# Chemistry of a binder interface on a PqqD family protein

The target is a bacterial PqqD family protein, a relative of the small protein that carries the precursor peptide in the synthesis of the cofactor PQQ.

Target sequence: MTGTLSLRSTVVAGEGQVSSDIGGEVAILDLKAGTYYGLEGIGARVWELIQQPRRVCEIRDALLEEYEVEPGRCERDLLALFRRMSDEGLVEIRN

The site poses a mixed chemical problem. Its strands set two serines, Ser19 and Ser20, beside apolar Ala27, Ile28 and Leu29, and also carry an aromatic pair, Tyr36 and Tyr37. Its helices offer apolar Ile42, Leu78, Leu81 and Met85 among the charges of Arg73, Asp77, Arg84 and Glu88. A binder must cover the apolar parts without stranding the polar ones.

The binder is an 83-residue minibinder.

Starting binder: SKELEEKLKKIYEKAKKEIKEFAKEEGYDLEEVLEIFEKYFKLFVKNVKKGIKFILLYWSKPEMSSEIIVNVMKKAIEKELNQ

Co-folded model of the target and the binder:
């Protein structure tokens, strides 16, 4: 069971998958499970940002600078996105 | 459906051609590259038929092009060959 995910958490893409980014679309292949995932839009940008360890608040700030999104919604959706990625085993969450 | 099977067949033929060119360009053994490609393409077909998992922040109707799938397979091939 992972601990609480928060704005202070650090997130990084996990190992054991390969991915490619073309034109704002991302495909991810989990080499162990043989599972393919698709990302696009802001989610693809988030994937790019977490190829190196980054704090959630830093990612939020980058998205608010780059996109016209409501800050509270951006924060909630970003946390939900990382929870889902963690549940799929695609990311590591460090507190 | 017939439409899905035809689309997958077209993707396969295009991807296989690009993977052969990749093996030649990088100097990889063609038989090894094709064996790995066939494995991951079978997994791709399985995933398409089950519904590829899309992780989206906002509403959209995503699609995966043959180009992005080929690129992911090239990375998978290199990872297996370099283990």
């Amino acid at each position: 069971m992972t601990g609480t995910l928060s704005l202070r958490s650090t997130v990084v893409a996990g190992e054991g998958q390969v991915s490619s980014d073309i034109g704002g679309e991302v495909a991810i292949l989990d080499l162990k499970a043989g599972t393919y995932y698709g990302l696009e839009g802001i989610g693809a940008r988030v994937w790019e940002l977490i190829q190196q360890p980054r704090r959630v608040c830093e990612i939020r700030d980058a998205l608010l600078e780059e996109y016209e999104v409501e800050p509270g919604r951006c924060e909630r959706d970003l946390l939900a996105l990382f929870r889902r990625m963690s549940d799929e085993g695609l990311v590591e969450i460090r507190n | 459906s017939k439409e899905l099977e035809e689309k997958l067949k077209k993707i396969y033929e295009k991807a296989k051609k690009e993977i052969k060119e990749f093996a030649k360009e990088e100097g990889y053994d063609l038989e090894e590259v094709l064996e790995i490609f066939e494995k991951y393409f079978k997994l791709f077909v399985k995933n398409v038929k089950k519904g590829i998992k899309f992780i989206l922040l906002y509403w959209s109707k995503p699609e995966m092009s043959s180009e992005i799938i080929v690129n992911v397979m090239k990375k998978a091939i290199e990872k297996e060959l370099n283990q």

Its helix 2 lies near the target's Tyr36, a long loop (about residues 52 to 65) crosses toward the target's helices, and helix 3 runs along the strands.

Structures and binding changes alike are computed by a model that judges predicted interfaces; none is measured. Each variant is compared with the incumbent, the best design so far.

## The crossing loop and helix 3

The first variant combines L57G and V72L. In the starting design, the binder's Leu57, in the loop, lies against the target's Ile42, Asp77 and Leu81, while Val72, in helix 3, covers Ser19, Ser20, Ala27 and Leu29. Together the changes are predicted to be advantageous, and the variant becomes the incumbent. Gly57 has no lasting contact with the target, but Leu72 keeps all of its predecessor's partners and adds Val18 and Tyr36. The larger apolar side chain probably covers the strands better, though the pair does not show how much each change contributes.

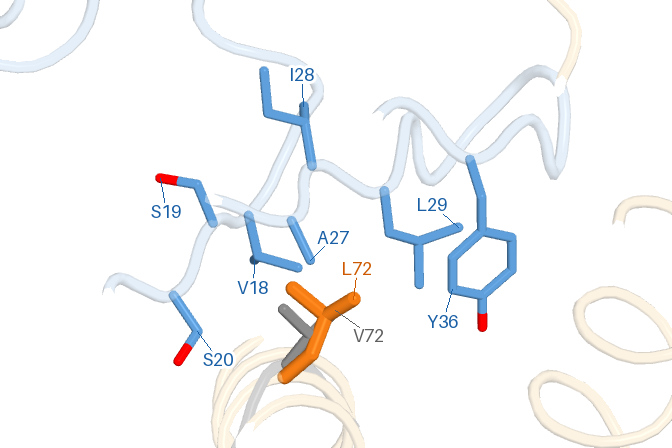
Close-up of V72L, with the old side chain gray, the new one orange and the target's Val18, Ser19, Ser20, Ala27, Ile28, Leu29 and Tyr36 blue. Throughout, dashed lines are the polar contacts of just the one model drawn; a bond that most other predictions lack is treated as absent in the text.

Next come K53L and A76P. The binder's Lys53, in the loop, touches the target's Thr35 and forms a salt bridge with Glu88; Ala76, in helix 3, sits loosely near Val18, Leu29 and Leu31. This variant is predicted to be severely damaging, and the incumbent stands. Neither new residue can be placed reliably against the target. Proline disrupts helices, which is a likely part of the problem, but leucine also gives up the lysine's charge, and the two effects cannot be separated.

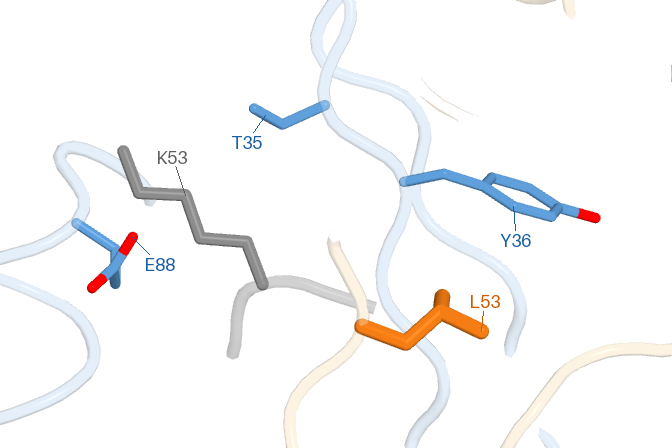
Close-up of K53L, with the target's Thr35, Tyr36 and Glu88.

The third variant carries I52N and I68V. In the incumbent, the binder's loop residue Ile52 lies against the target's Tyr36 and Tyr37, and Ile68, in helix 3, against Ser20, Ile22, Val26 and Ala27. Computed binding goes up, and both changes are carried forward. Asn52 makes no lasting contact. Val68 trades Val26 for Glu25 and keeps the rest, while the binder's Phe54 reaches Tyr36 and its Leu56 reaches Tyr37 and Leu90. Lys53 loses both Thr35 and its salt bridge, so that bridge does not appear essential. The contacts do not clearly explain the gain.

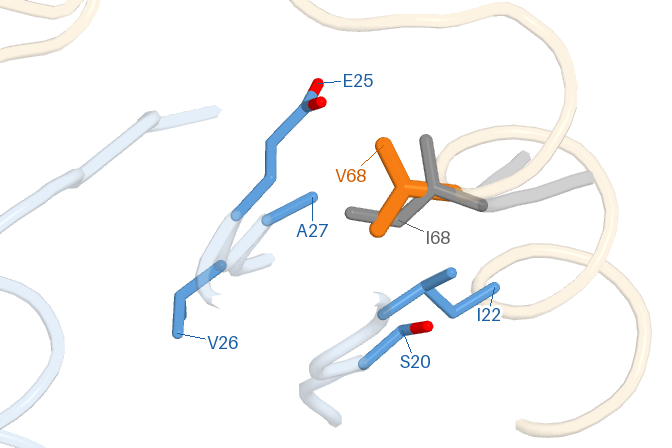
Close-up of I68V, with the target's Ser20, Ile22, Glu25, Val26 and Ala27.

## Helix 2 and the tyrosine strand

N47S and I55F come together in the next variant. The binder's Asn47, in helix 2, hydrogen-bonds through its side chain to the backbone of the target's Gly34 and Tyr36 and rests on Thr35 and Tyr36. Ile55, in the loop, contributes a backbone hydrogen bond to Arg84. The pair is expected to hurt, and the incumbent is kept. Ser47 retains only its links to Tyr36. Phe55 lies against Tyr37, but the bond to Arg84 is gone, and Leu56 loses Tyr37 and Leu39. Serine's shorter side chain may explain the lost reach at position 47.

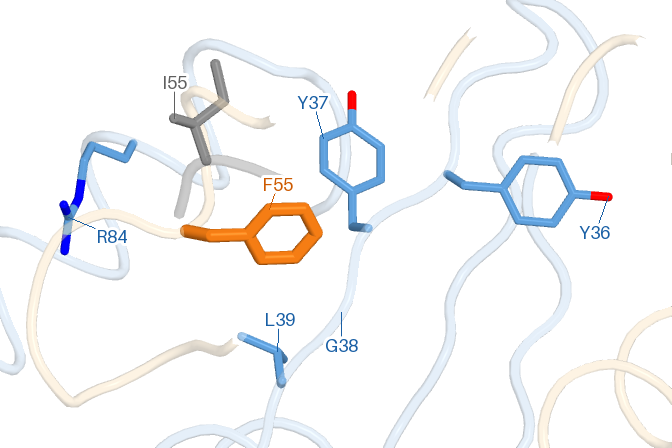
Close-up of I55F, with the target's Tyr36, Tyr37, Gly38, Leu39 and Arg84.

N47Q then appears with W59L. Asn47 has the contacts just described; the binder's Trp59, in the loop, covers the target's Ile42, Gly43, Asp77, Leu78 and Leu81 and shares a backbone-to-backbone hydrogen bond with Glu40. Computed binding goes down, so the incumbent is unchanged. The binder shifts on the target, Leu59 finds no stable partner, and Gln47 is only loosely near Gly34, Thr35 and Tyr36. Leucine is much smaller than tryptophan and probably cannot cover the same helical patch.

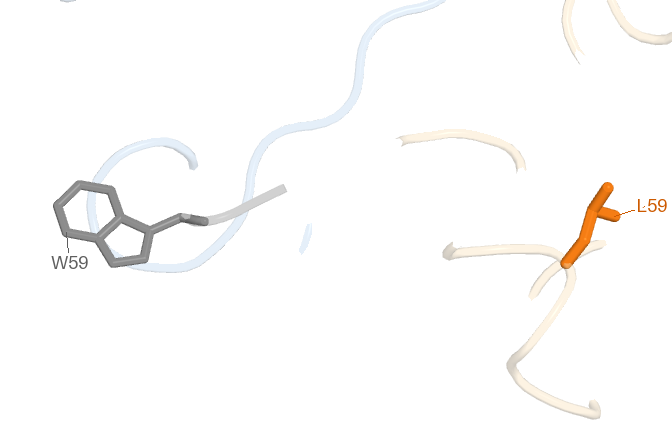
Close-up of W59L, with the old binder laid onto the new pose and no target residue close enough to be drawn.

## Leu56 and the apolar pocket

The next variant has F44E and L56G. The binder's Phe44, in helix 2, lies against the target's Tyr36. Its loop residue Leu56 touches Tyr37, Leu39, Arg84, Met85 and Leu90. The combination is predicted to diminish binding greatly, and the incumbent holds. Glu44 still meets Tyr36, but Gly56 has no steady contact. Lys53 regains its salt bridge with Glu88, which evidently does not compensate. With no side chain, glycine leaves the apolar patch uncovered, a probable contributor alongside the new charge at position 44.

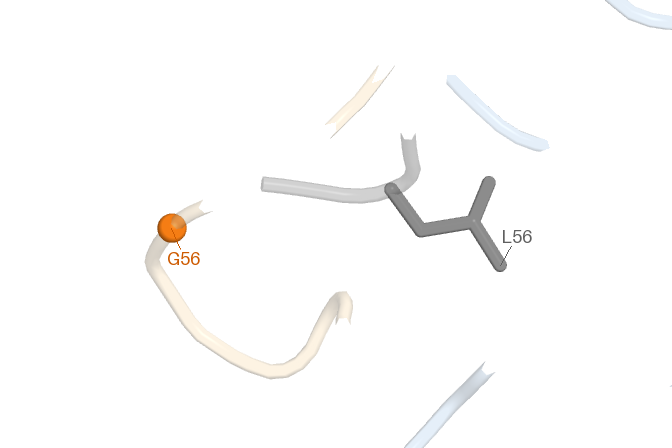
Close-up of L56G, with the old binder laid onto the new pose and no target residue close enough to be drawn.

L56A is paired with L72I in the following variant. Leu56 has the same five partners as before, and the binder's Leu72 now spans the target's Val18, Ser19, Ser20, Ala27, Ile28, Leu29 and Tyr36. The model expects these changes to hurt, and neither is kept. Ala56 loses every lasting contact, while Ile72 gives up Ser20 and Tyr36 but keeps the other five. Alanine is probably too small to fill the place of leucine at position 56; the cost of isoleucine at 72 remains unresolved.

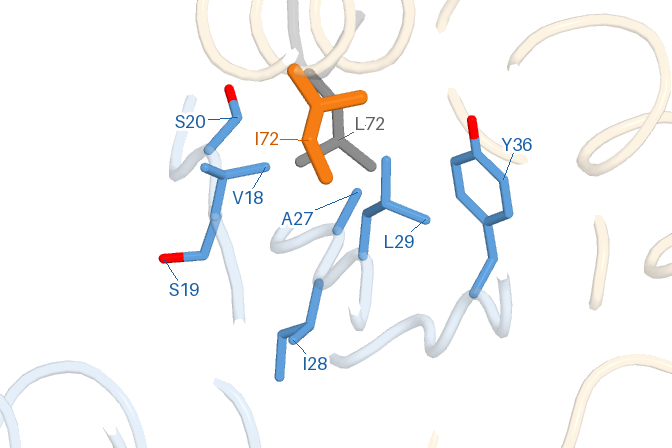
Close-up of L72I, with the target's Val18, Ser19, Ser20, Ala27, Ile28, Leu29 and Tyr36.

## Positions 47, 64 and 68

N47S returns, this time with V68S. Asn47 holds the backbone of the target's Gly34 and Tyr36, and the binder's Val68 lies against Ser20, Ile22, Glu25 and Ala27. Predicted binding falls sharply, and the incumbent remains. Ser47 keeps a hydrogen bond to the backbone of Tyr36 and touches Thr35; Ser68 is left with only loose proximity to Ser20, Ile22 and Ala27. A small polar side chain is a likely poor match for the apolar surface of Ile22 and Ala27.

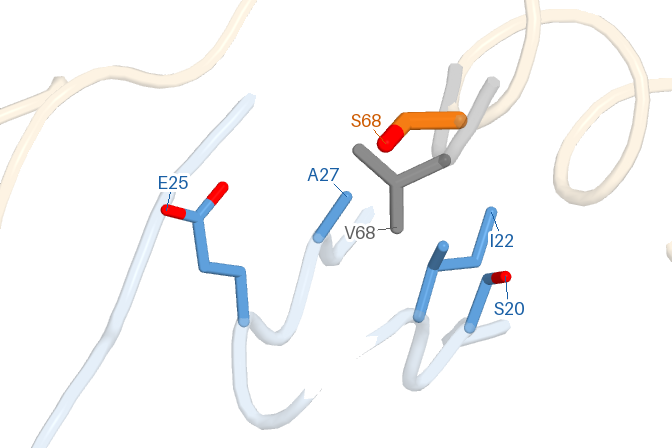
Close-up of V68S, with the target's Ser20, Ile22, Glu25 and Ala27.

N47Q also returns, now with M64F. The binder's Met64, in the loop, touches the target's Glu25, Ala27, Tyr37 and Gly38, while Asn47 is as before. This pair is predicted to boost binding, and the variant becomes the incumbent. Gln47 keeps its side-chain hydrogen bond to the backbone of Tyr36 and gives up Gly34 and Thr35. Phe64 keeps all of Met64's partners except Glu25, and the binder's Tyr40 gains a side-chain hydrogen bond to the backbone of Leu31. An aromatic ring plausibly suits the surface beside Tyr37, although the gain belongs to the pair.

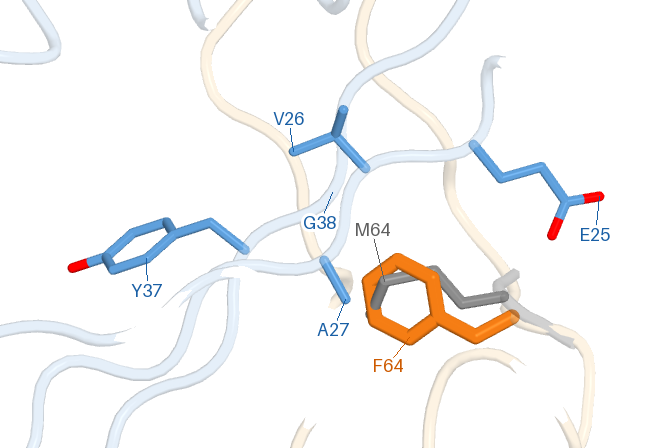
Close-up of M64F, with the target's Glu25, Val26, Ala27, Tyr37 and Gly38.

## Helix 3 against the serine strand

Four changes arrive together: K61S, N71Y, L72W and A76I. The binder's Lys61, in the loop, forms salt bridges with the target's Glu25 and Glu40, touches Gly38 and Leu39, and pairs backbone to backbone with Gly38. Asn71 hydrogen-bonds to Ser20 and also touches Ile22; Leu72 spans the strands, and Ala76 sits loosely nearby. The set is predicted to be severely damaging, so the incumbent stays. None of the four new residues has a reliable position. Three larger side chains on helix 3 may crowd the surface, but the loss of Lys61's charge is also in the mix.

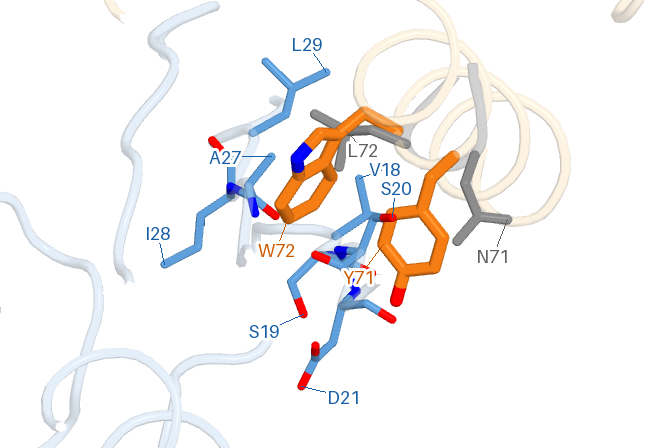
Close-up of L72W and N71Y, with the variant laid onto the earlier design's pose and the target's Val18, Ser19, Ser20, Asp21, Ala27, Ile28 and Leu29.

Y58F and F64Y make up the next variant. In the loop, the binder's Tyr58 touches the target's Asp77, and Phe64 touches Ala27, Tyr37 and Gly38. Computed binding is lower, and the incumbent is retained. Both new residues lack lasting contacts, and Trp59 loses its backbone pairing with Glu40. At position 64, the added hydroxyl may suit this largely apolar contact less well.

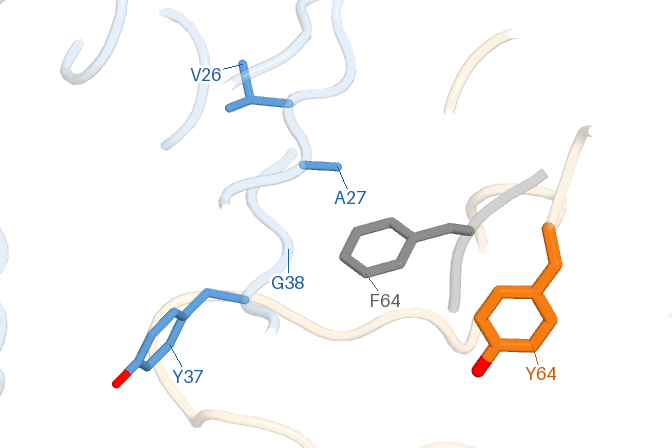
Close-up of F64Y, with the target's Val26, Ala27, Tyr37 and Gly38.

F41H and A76G follow. The binder's Phe41, in helix 2, is only loosely near the target's Tyr36, and Ala76 is similarly close to Val18, Leu29 and Leu31. The changes are expected to hurt, and the incumbent stands. His41 has no lasting contact, and Gly76 remains near Val18 alone. Elsewhere, Tyr40 loses its hydrogen bond to the backbone of Leu31, and Met73 loses Tyr36. Glycine's flexibility may weaken helix 3, but histidine's share is unknown.

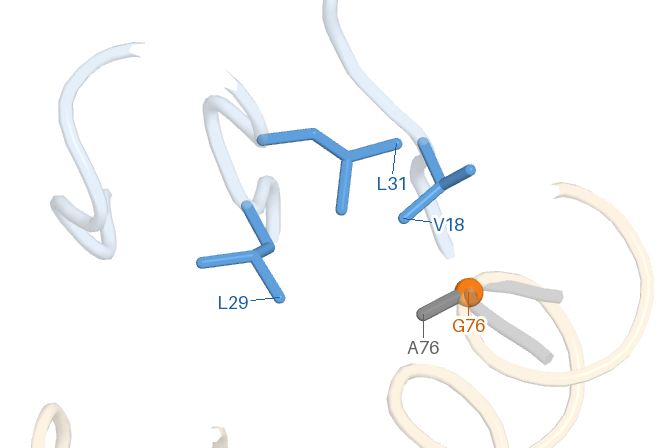
Close-up of A76G, with the target's Val18, Leu29 and Leu31.

## The loop from Phe54 to Ser65

F54L and S65V change both ends of this stretch. The binder's Phe54 touches the target's Tyr36 and Tyr37 and pairs backbone to backbone with Gly38; Ser65 hydrogen-bonds to Glu25. Together they are predicted to be damaging, and the incumbent is kept. The binder shifts: Leu54 keeps Tyr37 and Gly38 but loses Tyr36, and Val65 has no steady contact. Valine's side chain cannot replace serine's hydrogen bond, a plausible part of the loss.

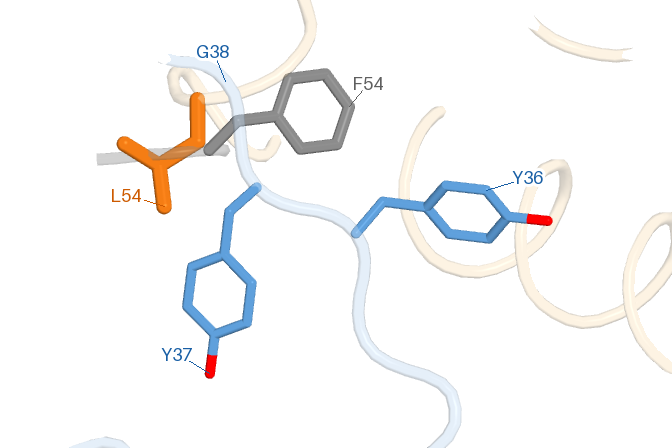
Close-up of F54L, with the target's Tyr36, Tyr37 and Gly38.

The next variant combines Q47N, S65R, V68I and L72V, three of them returns to earlier residues. In the incumbent, Gln47 holds the backbone of the target's Tyr36, Ser65 bonds to Glu25, Val68 covers Ile22, Glu25 and Ala27, and Leu72 spans the strands. Computed binding drops steeply, and none is adopted. Asn47 moves to Gly34 and Thr35, Arg65 finds no lasting partner, and Val72 loses Ile28 and Tyr36. Ile68 actually gains Ser20 and Val26, so added contact there does not rescue the set. The smaller side chain at 72 is one likely weakness among several.

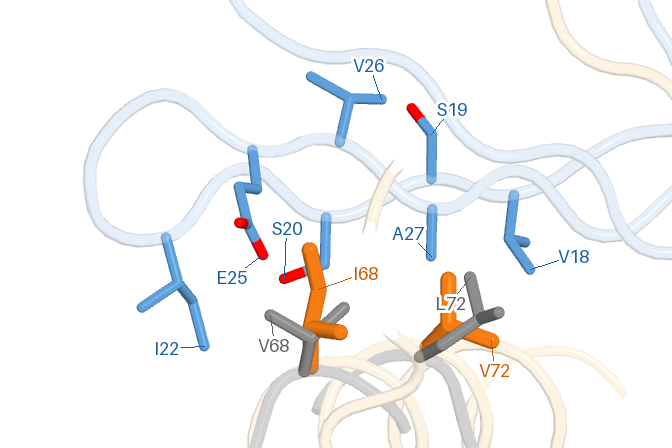
Close-up of L72V and V68I, with the target's Val18, Ser19, Ser20, Ile22, Glu25, Val26 and Ala27.

## The far end of helix 3 and the loop's charges

N71A and K79E both fall on helix 3. The binder's Asn71 hydrogen-bonds to the target's Ser20 and touches Ile22; the side chain of Lys79 bonds to the backbone of Glu15 and lies against Val18 and Leu31. The pair is predicted to be tolerated, with binding essentially unchanged, and the incumbent stays in place. Ala71 is only loosely near its old partners, and Glu79 keeps Val18 and Leu31 without the hydrogen bond. Those polar links seem to add little, unless the two changes offset each other.

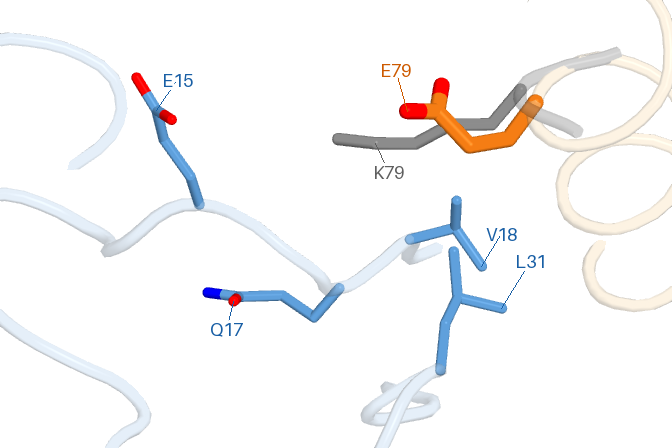
Close-up of K79E, with the target's Glu15, Gln17, Val18 and Leu31.

Another variant joins F54H, I55F, Y58E and M73H. Phe54 touches the target's Tyr36 and Tyr37 and pairs with Gly38; Ile55 gives a backbone hydrogen bond to Arg84; Tyr58 touches Asp77; and Met73, in helix 3, rests on Tyr36. The four are expected to help, and all enter the incumbent. His54 touches Thr35 and Tyr37, while Phe55 is merely near Arg84. Glu58 forms a salt bridge with Arg73, and His73 adds a hydrogen bond to Tyr36. The opposite charges of Glu58 and Arg73 offer a likely reason, though no single change can be credited.

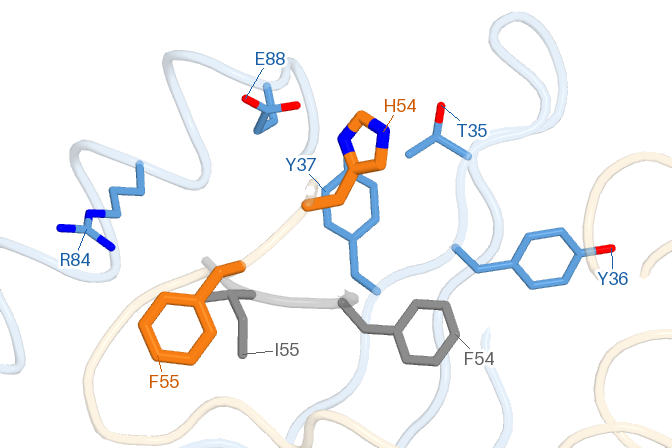
Close-up of F54H and I55F, with the old binder laid onto the new pose and the target's Thr35, Tyr36, Tyr37, Arg84 and Glu88.

## The assembled interface

This last incumbent is the best design overall, and its predicted binding is far better than that of the starting binder. It carries N47Q, I52N, F54H, I55F, L57G, Y58E, M64F, I68V, V72L and M73H.

Final binder: SKELEEKLKKIYEKAKKEIKEFAKEEGYDLEEVLEIFEKYFKLFVKQVKKGNKHFLGEWSKPEFSSEVIVNLHKKAIEKELNQ

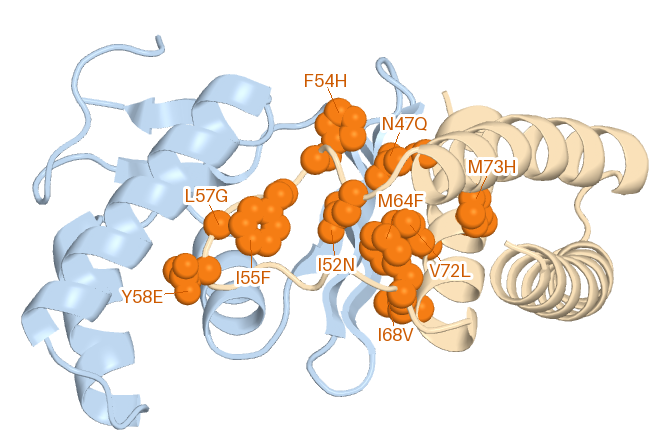
The whole final complex, with the target pale blue, the binder pale orange and the side chains that differ from the start shown as orange spheres.

## What this target wants from a binder

The predictions favor an apolar core with polar partners around it. On helix 3, leucine at position 72 suits the strand surface around the target's Val18, Ala27 and Leu29; valine, isoleucine and tryptophan there all appear in weaker variants, always with other changes. Position 68 favors a compact apolar residue: valine sits in every improved design since its arrival, and serine in a much weaker one. In the loop, Leu56 and Trp59 cover the target's helices, and every smaller replacement tested coincides with a loss. Phenylalanine at 64 is favored over tyrosine and, less certainly, over methionine.

Polar groups seem useful where they meet a partner: glutamine at 47 with the backbone of Tyr36, glutamate at 58 with Arg73, histidine at 73 with Tyr36, and Ser65 with Glu25. The evidence for glutamine is mixed, since it also occurs in a weaker variant alongside W59L. Phenylalanine at 55 likewise appears on both sides. Positions 71 and 79 look more forgiving, at least when changed together.

The predictions advise against proline, glycine or isoleucine at Ala76, and against trimming the apolar side chains at 56 and 59. Because every variant combines changes, these remain preferences to test, not settled rules.